# Minibinder recognition of a YdeI/OmpD-associated family protein

The target is a YdeI/OmpD-associated family protein from the Terrabacteria group, possibly a single domain of it.

Target sequence: MTQDSMTIPLELSSALAADKEAQTIFNNLPPSHQREYIKWVEEAKKAETRVRRVQKMLEMLKQGRDDV

Starting minibinder: MSEEEKEYEKFRKIAIKFAKEIAKEEDVVIVLDFRKTKSGRGYAFGISAGPNEEEAKKKAEKIAKEYEEESGDVEIIEVIVVPKQN

All structures and effects on binding described here are estimates from structure prediction, and none has been measured.

## Around the target's Met60

Putting F45I into the binder lowers its predicted affinity. Phe45, on the binder's second strand, packs against the target's Met60, whereas the isoleucine design cannot be placed on the target with confidence. Isoleucine is also hydrophobic, but it is shorter and branches next to the backbone, so it may fit this site poorly. The starting design remains the current lead.

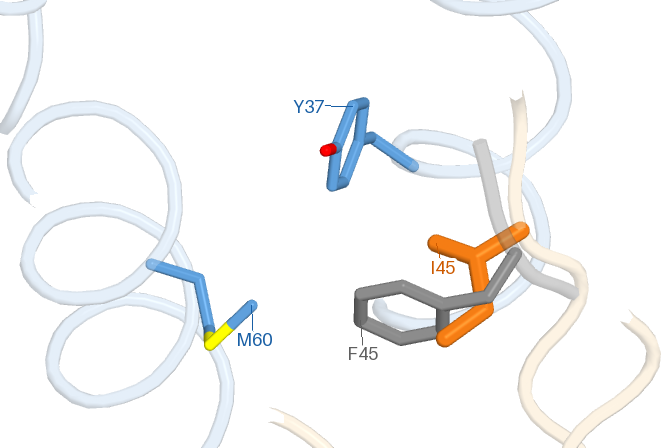
F45I overlaid on the earlier pose near Tyr37 and Met60, with the old side chain in gray, the new one in orange and target residues in blue. In every panel, a dashed line is a polar contact in that particular model; the text follows the consensus of the predictions, so the two can differ.

In a word, the prediction for F18N is better, and by a wide margin. Phe18, on the binder's first helix, rests against the target's Lys56 and Met60. Asparagine keeps both contacts and adds hydrogen bonds to Glu59 and the backbone of Lys56. The binder's Phe11, Ala15 and Glu21 gain packing, although its Ala44 leaves the target's His33. A small amide probably suits this partly polar surface because it satisfies groups that a phenyl ring can only cover. This design becomes the current lead.

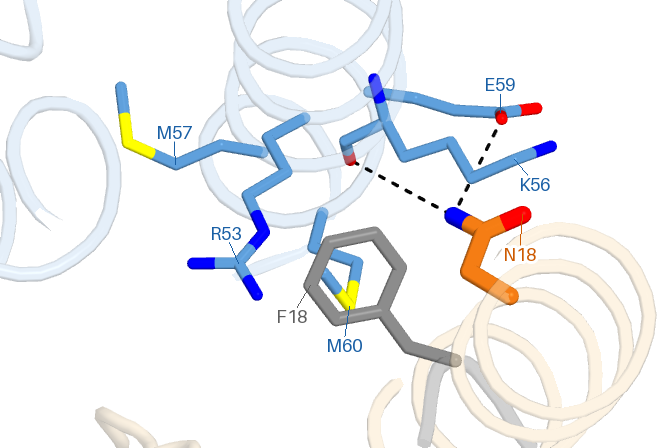
F18N beside the target's Arg53, Lys56, Met57, Glu59 and Met60.

Modelling F45M/G46I suggests far poorer binding. In the current lead, Phe45 packs on the target's Tyr37 and Met60 and hydrogen-bonds to Tyr37 through its backbone, while Gly46 only grazes the target's Glu36. The double substitution yields no reliable pose. A branched side chain in place of glycine could crowd the strand, but its effect cannot be separated from the loss of the ring. Neither substitution is kept.

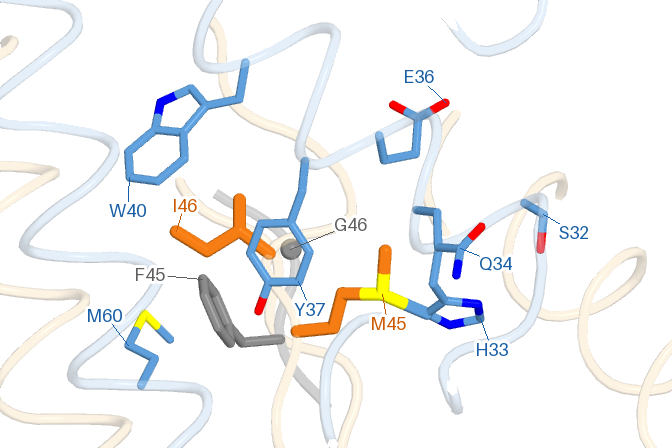
F45M/G46I with target residues including His33, Glu36, Tyr37, Trp40 and Met60.

Set against the current lead, I14N/S71N is predicted to be much worse and is dropped. Ile14, on the binder's first helix, lies against the target's Glu59 and Gln63, and Ser71, on its second helix, brushes the target's Ser32. With asparagine at both sites, the binding mode becomes uncertain. Losing a nonpolar surface at position 14 is a plausible cause, though this design does not isolate it.

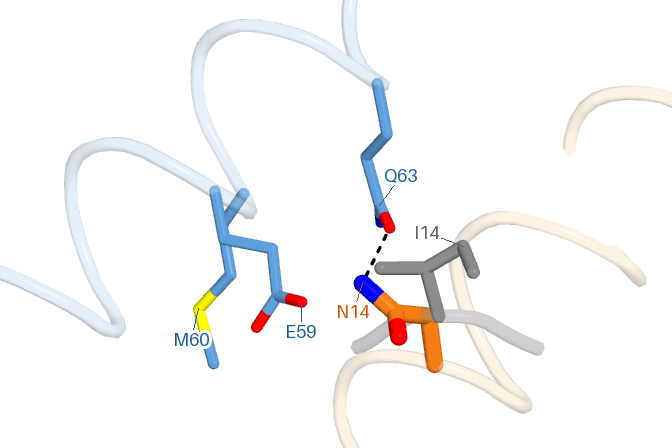
I14N near the target's Glu59, Met60 and Gln63.

## The strands and the first helix

What F34L does to predicted binding is improve it. Position 34 lies on the binder's first strand, and neither phenylalanine nor leucine makes a lasting contact with the target. The one gain is elsewhere, where the binder's Phe45 now also reaches the target's Met57. The effect is presumably indirect, with the smaller side chain letting the strands settle differently. F34L is carried into the current lead.

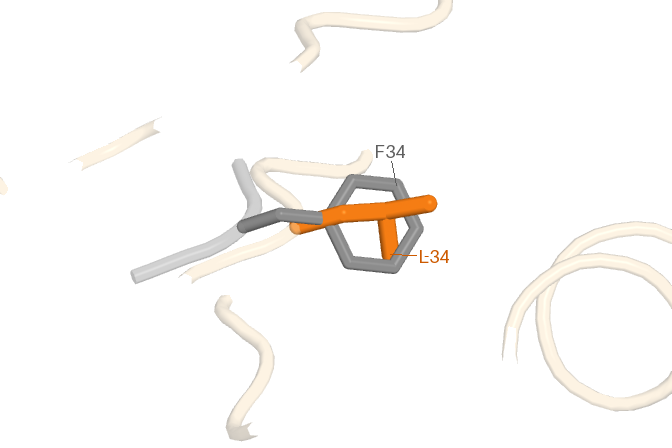
F34L, with no target residue close enough to be drawn.

The model indicates that S48Q leaves the interface about as strong as before. Ser48, on the binder's second strand, has only glancing contact with the target's Trp40. Glutamine reaches Glu43 as well but touches both just as lightly. Extra length seems to bring little without firm packing or a hydrogen bond, and serine stays.

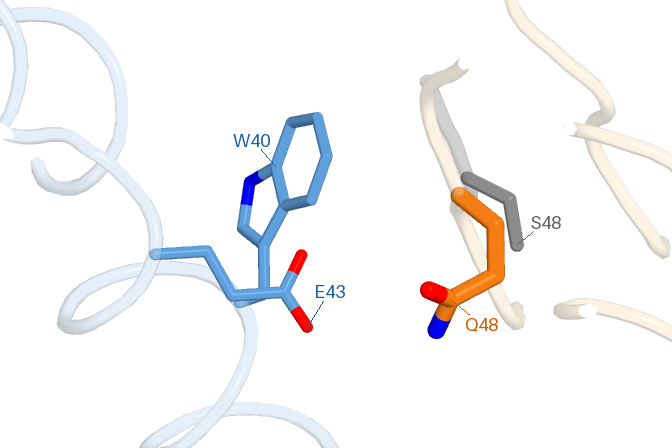
S48Q next to the target's Trp40 and Glu43.

With F11M in the binder, predicted affinity falls. Phe11, on the first helix, covers the target's Gln63 and Gly64, while methionine holds on to Gln63 alone. Glycine leaves the backbone exposed, and a flat ring probably lies against it better than a narrow, flexible chain does. Phenylalanine is retained.

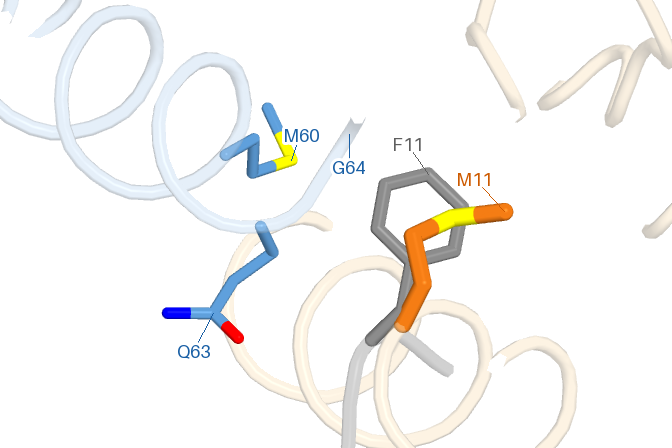
F11M near the target's Met60, Gln63 and Gly64.

The computed verdict on I14W is much worse. The binder's Ile14 packs on the target's Glu59 and Gln63. Tryptophan instead contacts Met60, Gln63 and Gly64 and forms a hydrogen bond to Gln63, but the pose shifts. Although the binder's Glu26 gains packing on the target's Arg53, its Phe11 loses Gln63 and Gly64, and its Asn18 no longer packs on Lys56. The indole appears to win its contacts by displacing its neighbours, and it is not adopted.

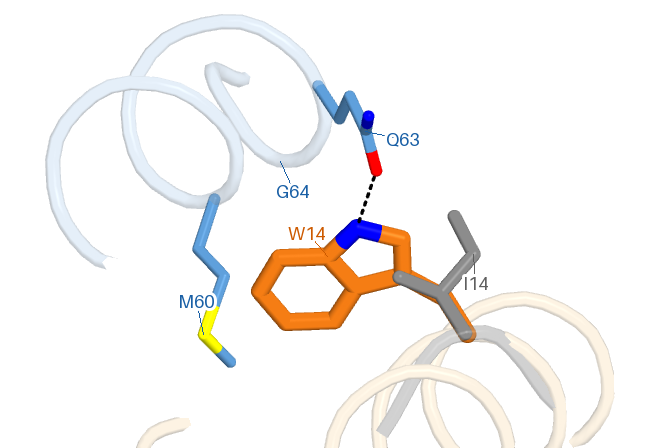
I14W near the target's Met60, Gln63 and Gly64, with the old binder overlaid on the new pose.

Calculations on I22W point to poorer binding. Further along the binder's first helix, Ile22 sits against the target's Trp40 and Lys56. Tryptophan keeps these and adds Arg53 and Met60, so the contacts alone do not explain the decline. The large ring may strain a space that isoleucine already fills well. The current lead keeps Ile22.

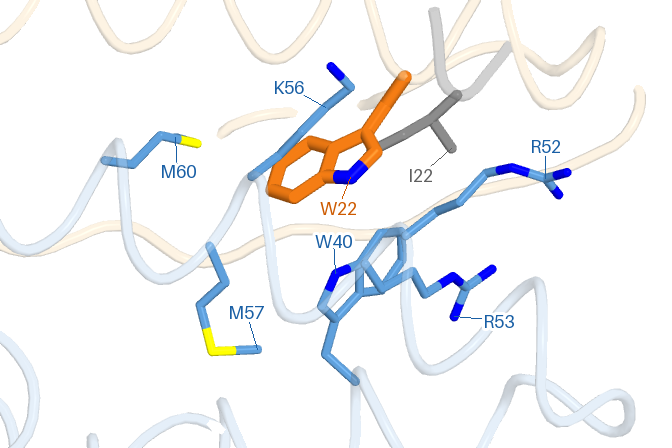
I22W among target residues including Trp40, Arg53, Lys56 and Met60.

Compared with the current lead, K10R is predicted to be equivalent. Lysine and arginine at this position on the binder's first helix both pack on the target's Gln63. Each offers a long chain with a positive tip, and the guanidinium group finds no additional partner. Lys10 stays.

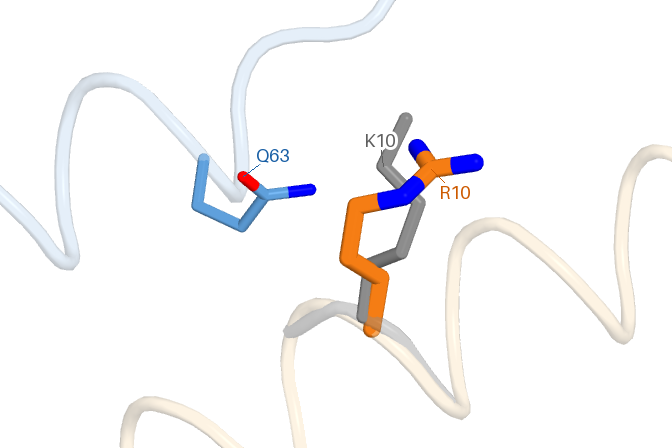
K10R beside the target's Gln63.

The I14M design does essentially nothing to predicted binding. Methionine preserves isoleucine's packing on the target's Glu59 and Gln63 and extends it to Met60. Elsewhere, the binder's loop residues Thr37 and Ser39 gain hydrogen bonds to the target's Asp66, while its Glu21 loses packing on Lys56. Taken with the tryptophan design, this suggests that position 14 accepts a medium-sized nonpolar side chain more readily than a bulky one. Isoleucine is kept.

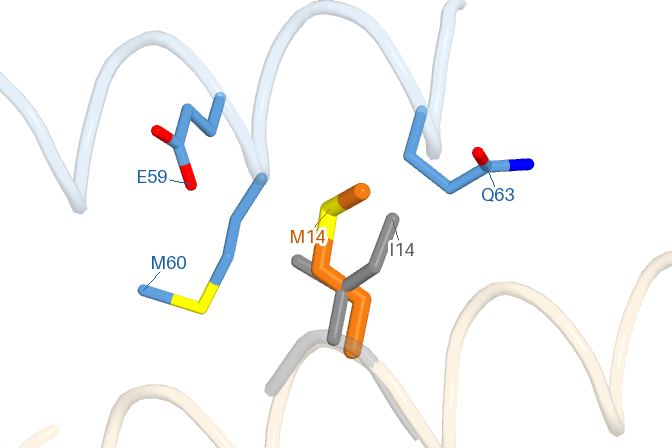
I14M against the target's Glu59, Met60 and Gln63.

## Charged and loop contacts

According to the model, E26D greatly weakens the interface. Glu26, on the binder's first helix, packs on the target's Thr49 and forms a salt bridge with Arg53. Aspartate keeps the salt bridge but loses Thr49. The binder's Ala49 also parts from the target's Trp40, and its Tyr67 loses a hydrogen bond to His33. With one methylene fewer, the acid may reach Arg53 only at the expense of the fit elsewhere, so charge alone seems insufficient. Glutamate remains.

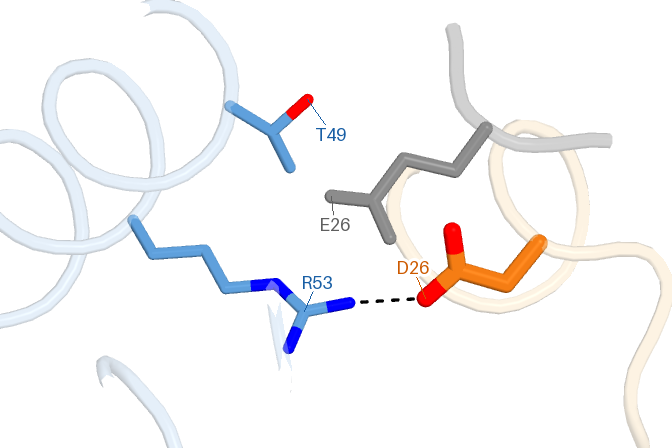
E26D with the target's Thr49 and Arg53.

When K59T is introduced, predicted affinity holds. Lys59, on the binder's second helix, forms a salt bridge with the target's Glu43, whereas threonine has no stable partner. The binder's Ser71 meanwhile gains a hydrogen bond to the target's Ser32. Either that bond compensates or the salt bridge contributes little, as is common for ion pairs exposed to water. The current lead is unchanged.

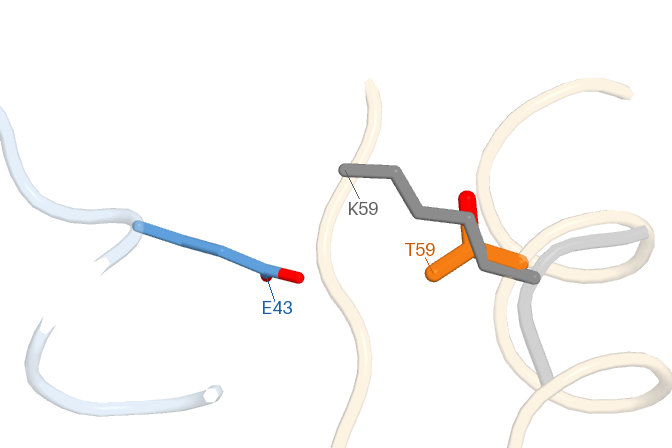
K59T near the target's Glu43.

For L32T/Y43S, the prediction in brief is far worse. Leu32, on the binder's first strand, only skims the target's Met60, and Tyr43, on the second, shares a backbone-to-backbone hydrogen bond with the target's Gly64. No trustworthy pose emerges after the substitutions. Serine could in principle make the same backbone bond, so the smaller polar side chains may instead undermine the packing that positions the strands. Which matters more is unknown, and both are discarded.

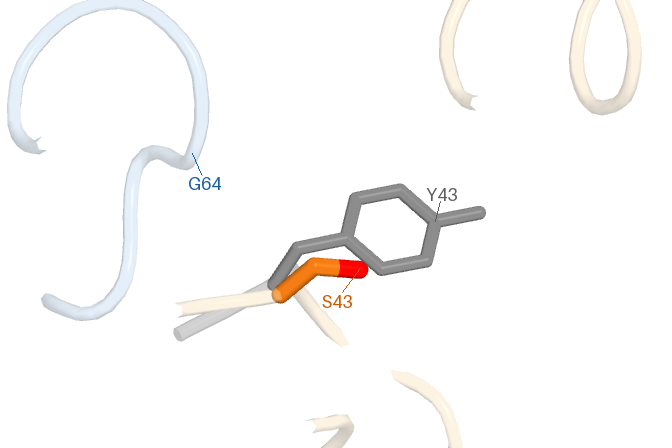
Y43S overlaid on the earlier pose beside the target's Gly64.

Evaluating R41L suggests much poorer binding. Arg41, in the loop between the binder's strands, packs on the target's Val68, which leucine hardly reaches. Packing is also lost between the binder's Glu26, Ala49 and Ile63 and the target's Thr49, Trp40 and Glu36, respectively. Leucine might seem the natural partner for valine, but arginine's length, or its charge near the target's acidic tail, probably helps seat the binder. Arg41 is retained.

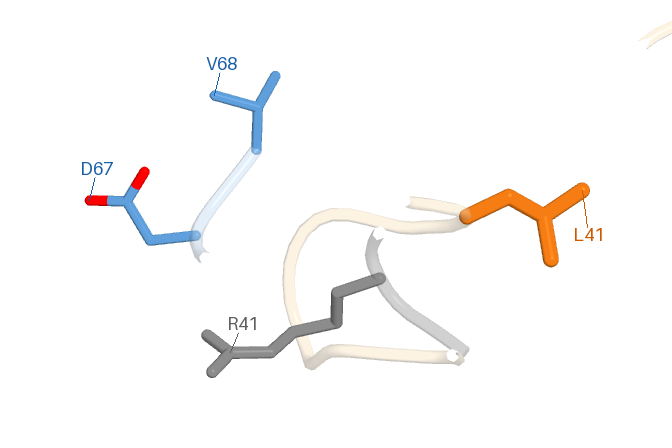
R41L near the target's Asp67 and Val68.

## Across the binding face

Relative to the current lead, F45Q/S71E is computed to be better. The binder's Phe45 packs on the target's Tyr37, Met57, Met60 and Leu61. Glutamine keeps only Met60, and the backbone hydrogen bond from this position moves from Tyr37 to the target's His33. At binder position 71, glutamate replaces serine's faint contact with packing on the target's Pro30 and a hydrogen bond to Ser32.

The binder's Ile14 also gains the target's Met60 and its Thr37 engages Asp66, while its Tyr67 loses the hydrogen bond to His33. An acid is plausibly well suited to Ser32, since the start of a helix offers free hydrogen-bond donors. Neither substitution is tried alone, however, so the credit belongs to the pair, and both enter the current lead.

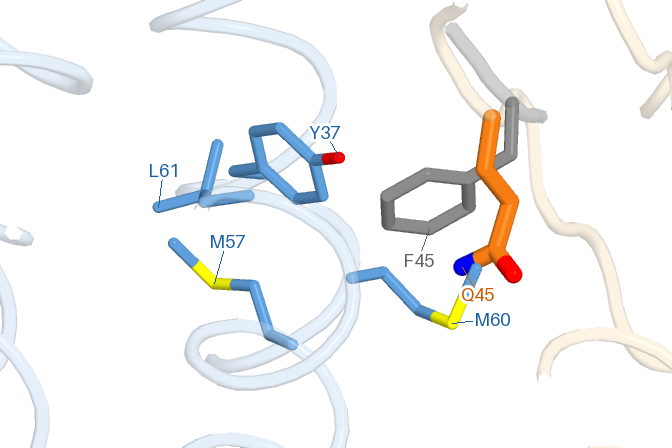
F45Q with the target's Tyr37, Met57, Met60 and Leu61.

The effect of E26K on predicted binding is to reduce it sharply. The binder's Glu26 rests on the target's Thr49 and pairs with Arg53, and with lysine in its place no dependable pose is found. Reversing the charge removes the salt bridge and probably brings repulsion from the target's Arg52 and Arg53. Together with the aspartate design, this implies a need for both negative charge and reach. Glu26 stays.

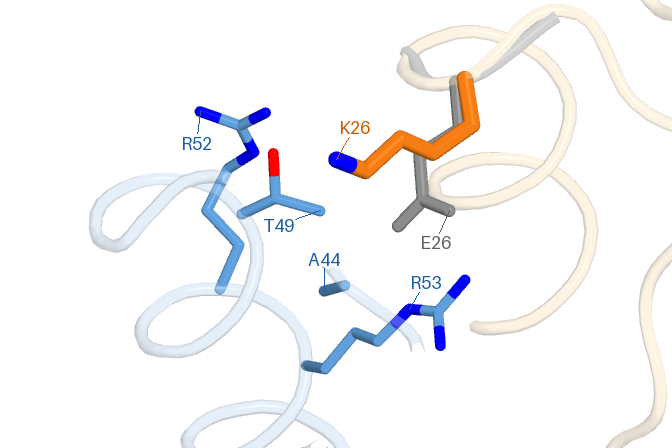
E26K overlaid on the earlier pose near the target's Ala44, Thr49, Arg52 and Arg53.

The model finds that E71D leaves the strength of the interface intact. Like glutamate, aspartate on the binder's second helix packs on the target's Pro30 and hydrogen-bonds to Ser32, and it adds a bond to that residue's backbone. Unlike position 26, this site seems within comfortable reach of either acid. With no clear gain, the current lead keeps Glu71.

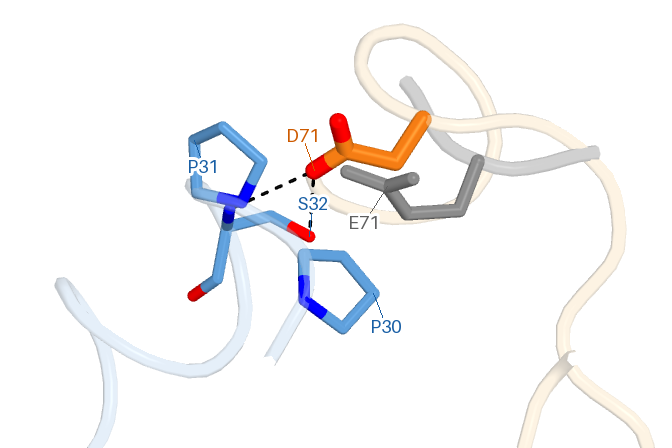
E71D beside the target's Pro30, Pro31 and Ser32.

Putting R35F into the binder leaves predicted affinity about level. Arg35, on the first strand, forms a salt bridge with the target's Glu36, while phenylalanine makes no persistent contact. The binder's Glu66 gains a salt bridge with the target's own Arg35 but comes close to the like-charged Glu36. The binder's Tyr67 gains packing on Glu36 and loses it on Pro30, and its Gln45 loses the backbone bond to His33. These changes appear to cancel, and the substitution is not kept.

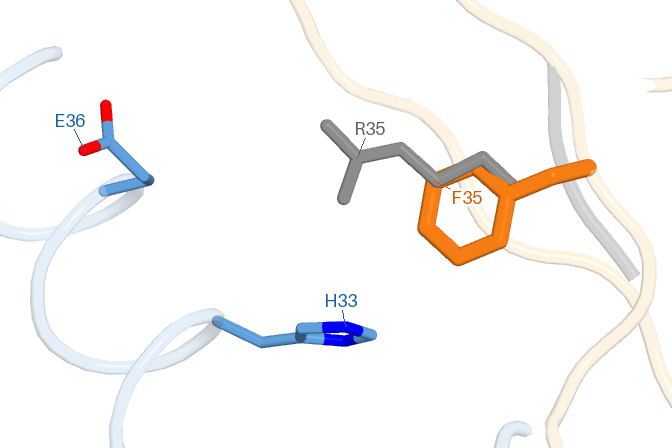
R35F near the target's His33 and Glu36.

## What the target favors

The best design overall carries F18N/F34L/F45Q/S71E. It is predicted to bind far better than the starting design, and its interface is modelled with confidence.

Final minibinder: MSEEEKEYEKFRKIAIKNAKEIAKEEDVVIVLDLRKTKSGRGYAQGISAGPNEEEAKKKAEKIAKEYEEEEGDVEIIEVIVVPKQN

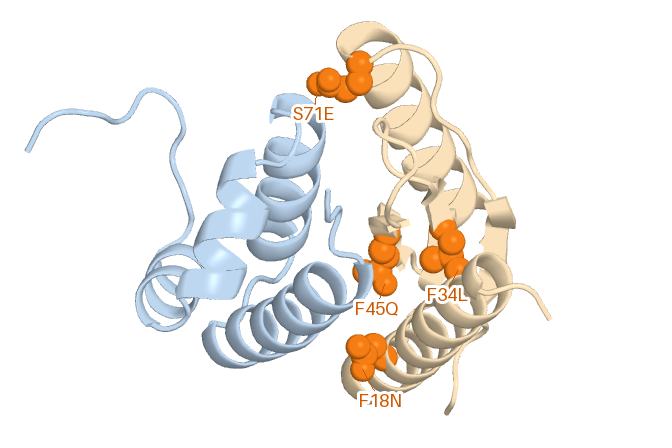
The final complex, with the target in pale blue, the binder in pale orange and side chains that differ from the start as orange spheres.

The predictions favor a first helix closely matched to the target's surface. They support an aromatic ring at binder position 11 over the target's Gln63 and Gly64, a medium nonpolar side chain at 14, and a small amide at 18 that hydrogen-bonds to the target's Glu59. Isoleucine suits position 22 against the target's Trp40, and a full-length glutamate suits 26 against Thr49 and Arg53.

Elsewhere in the binder, they favor arginine at 41 beside the target's Val68, leucine over phenylalanine at 34, and glutamine at 45 in combination with an acid at 71 facing the target's Pro30 and Ser32. Binder positions 10, 35, 48 and 59 tolerate the substitutions tried, even where a salt bridge is lost.

The predictions disfavor tryptophan at 14 or 22, methionine at 11, aspartate or lysine at 26, leucine at 41 and isoleucine at 45, as well as the pairs F45M/G46I, I14N/S71N and L32T/Y43S. On this target, modelled binding appears to depend more on side chains of suitable length and polarity than on added bulk.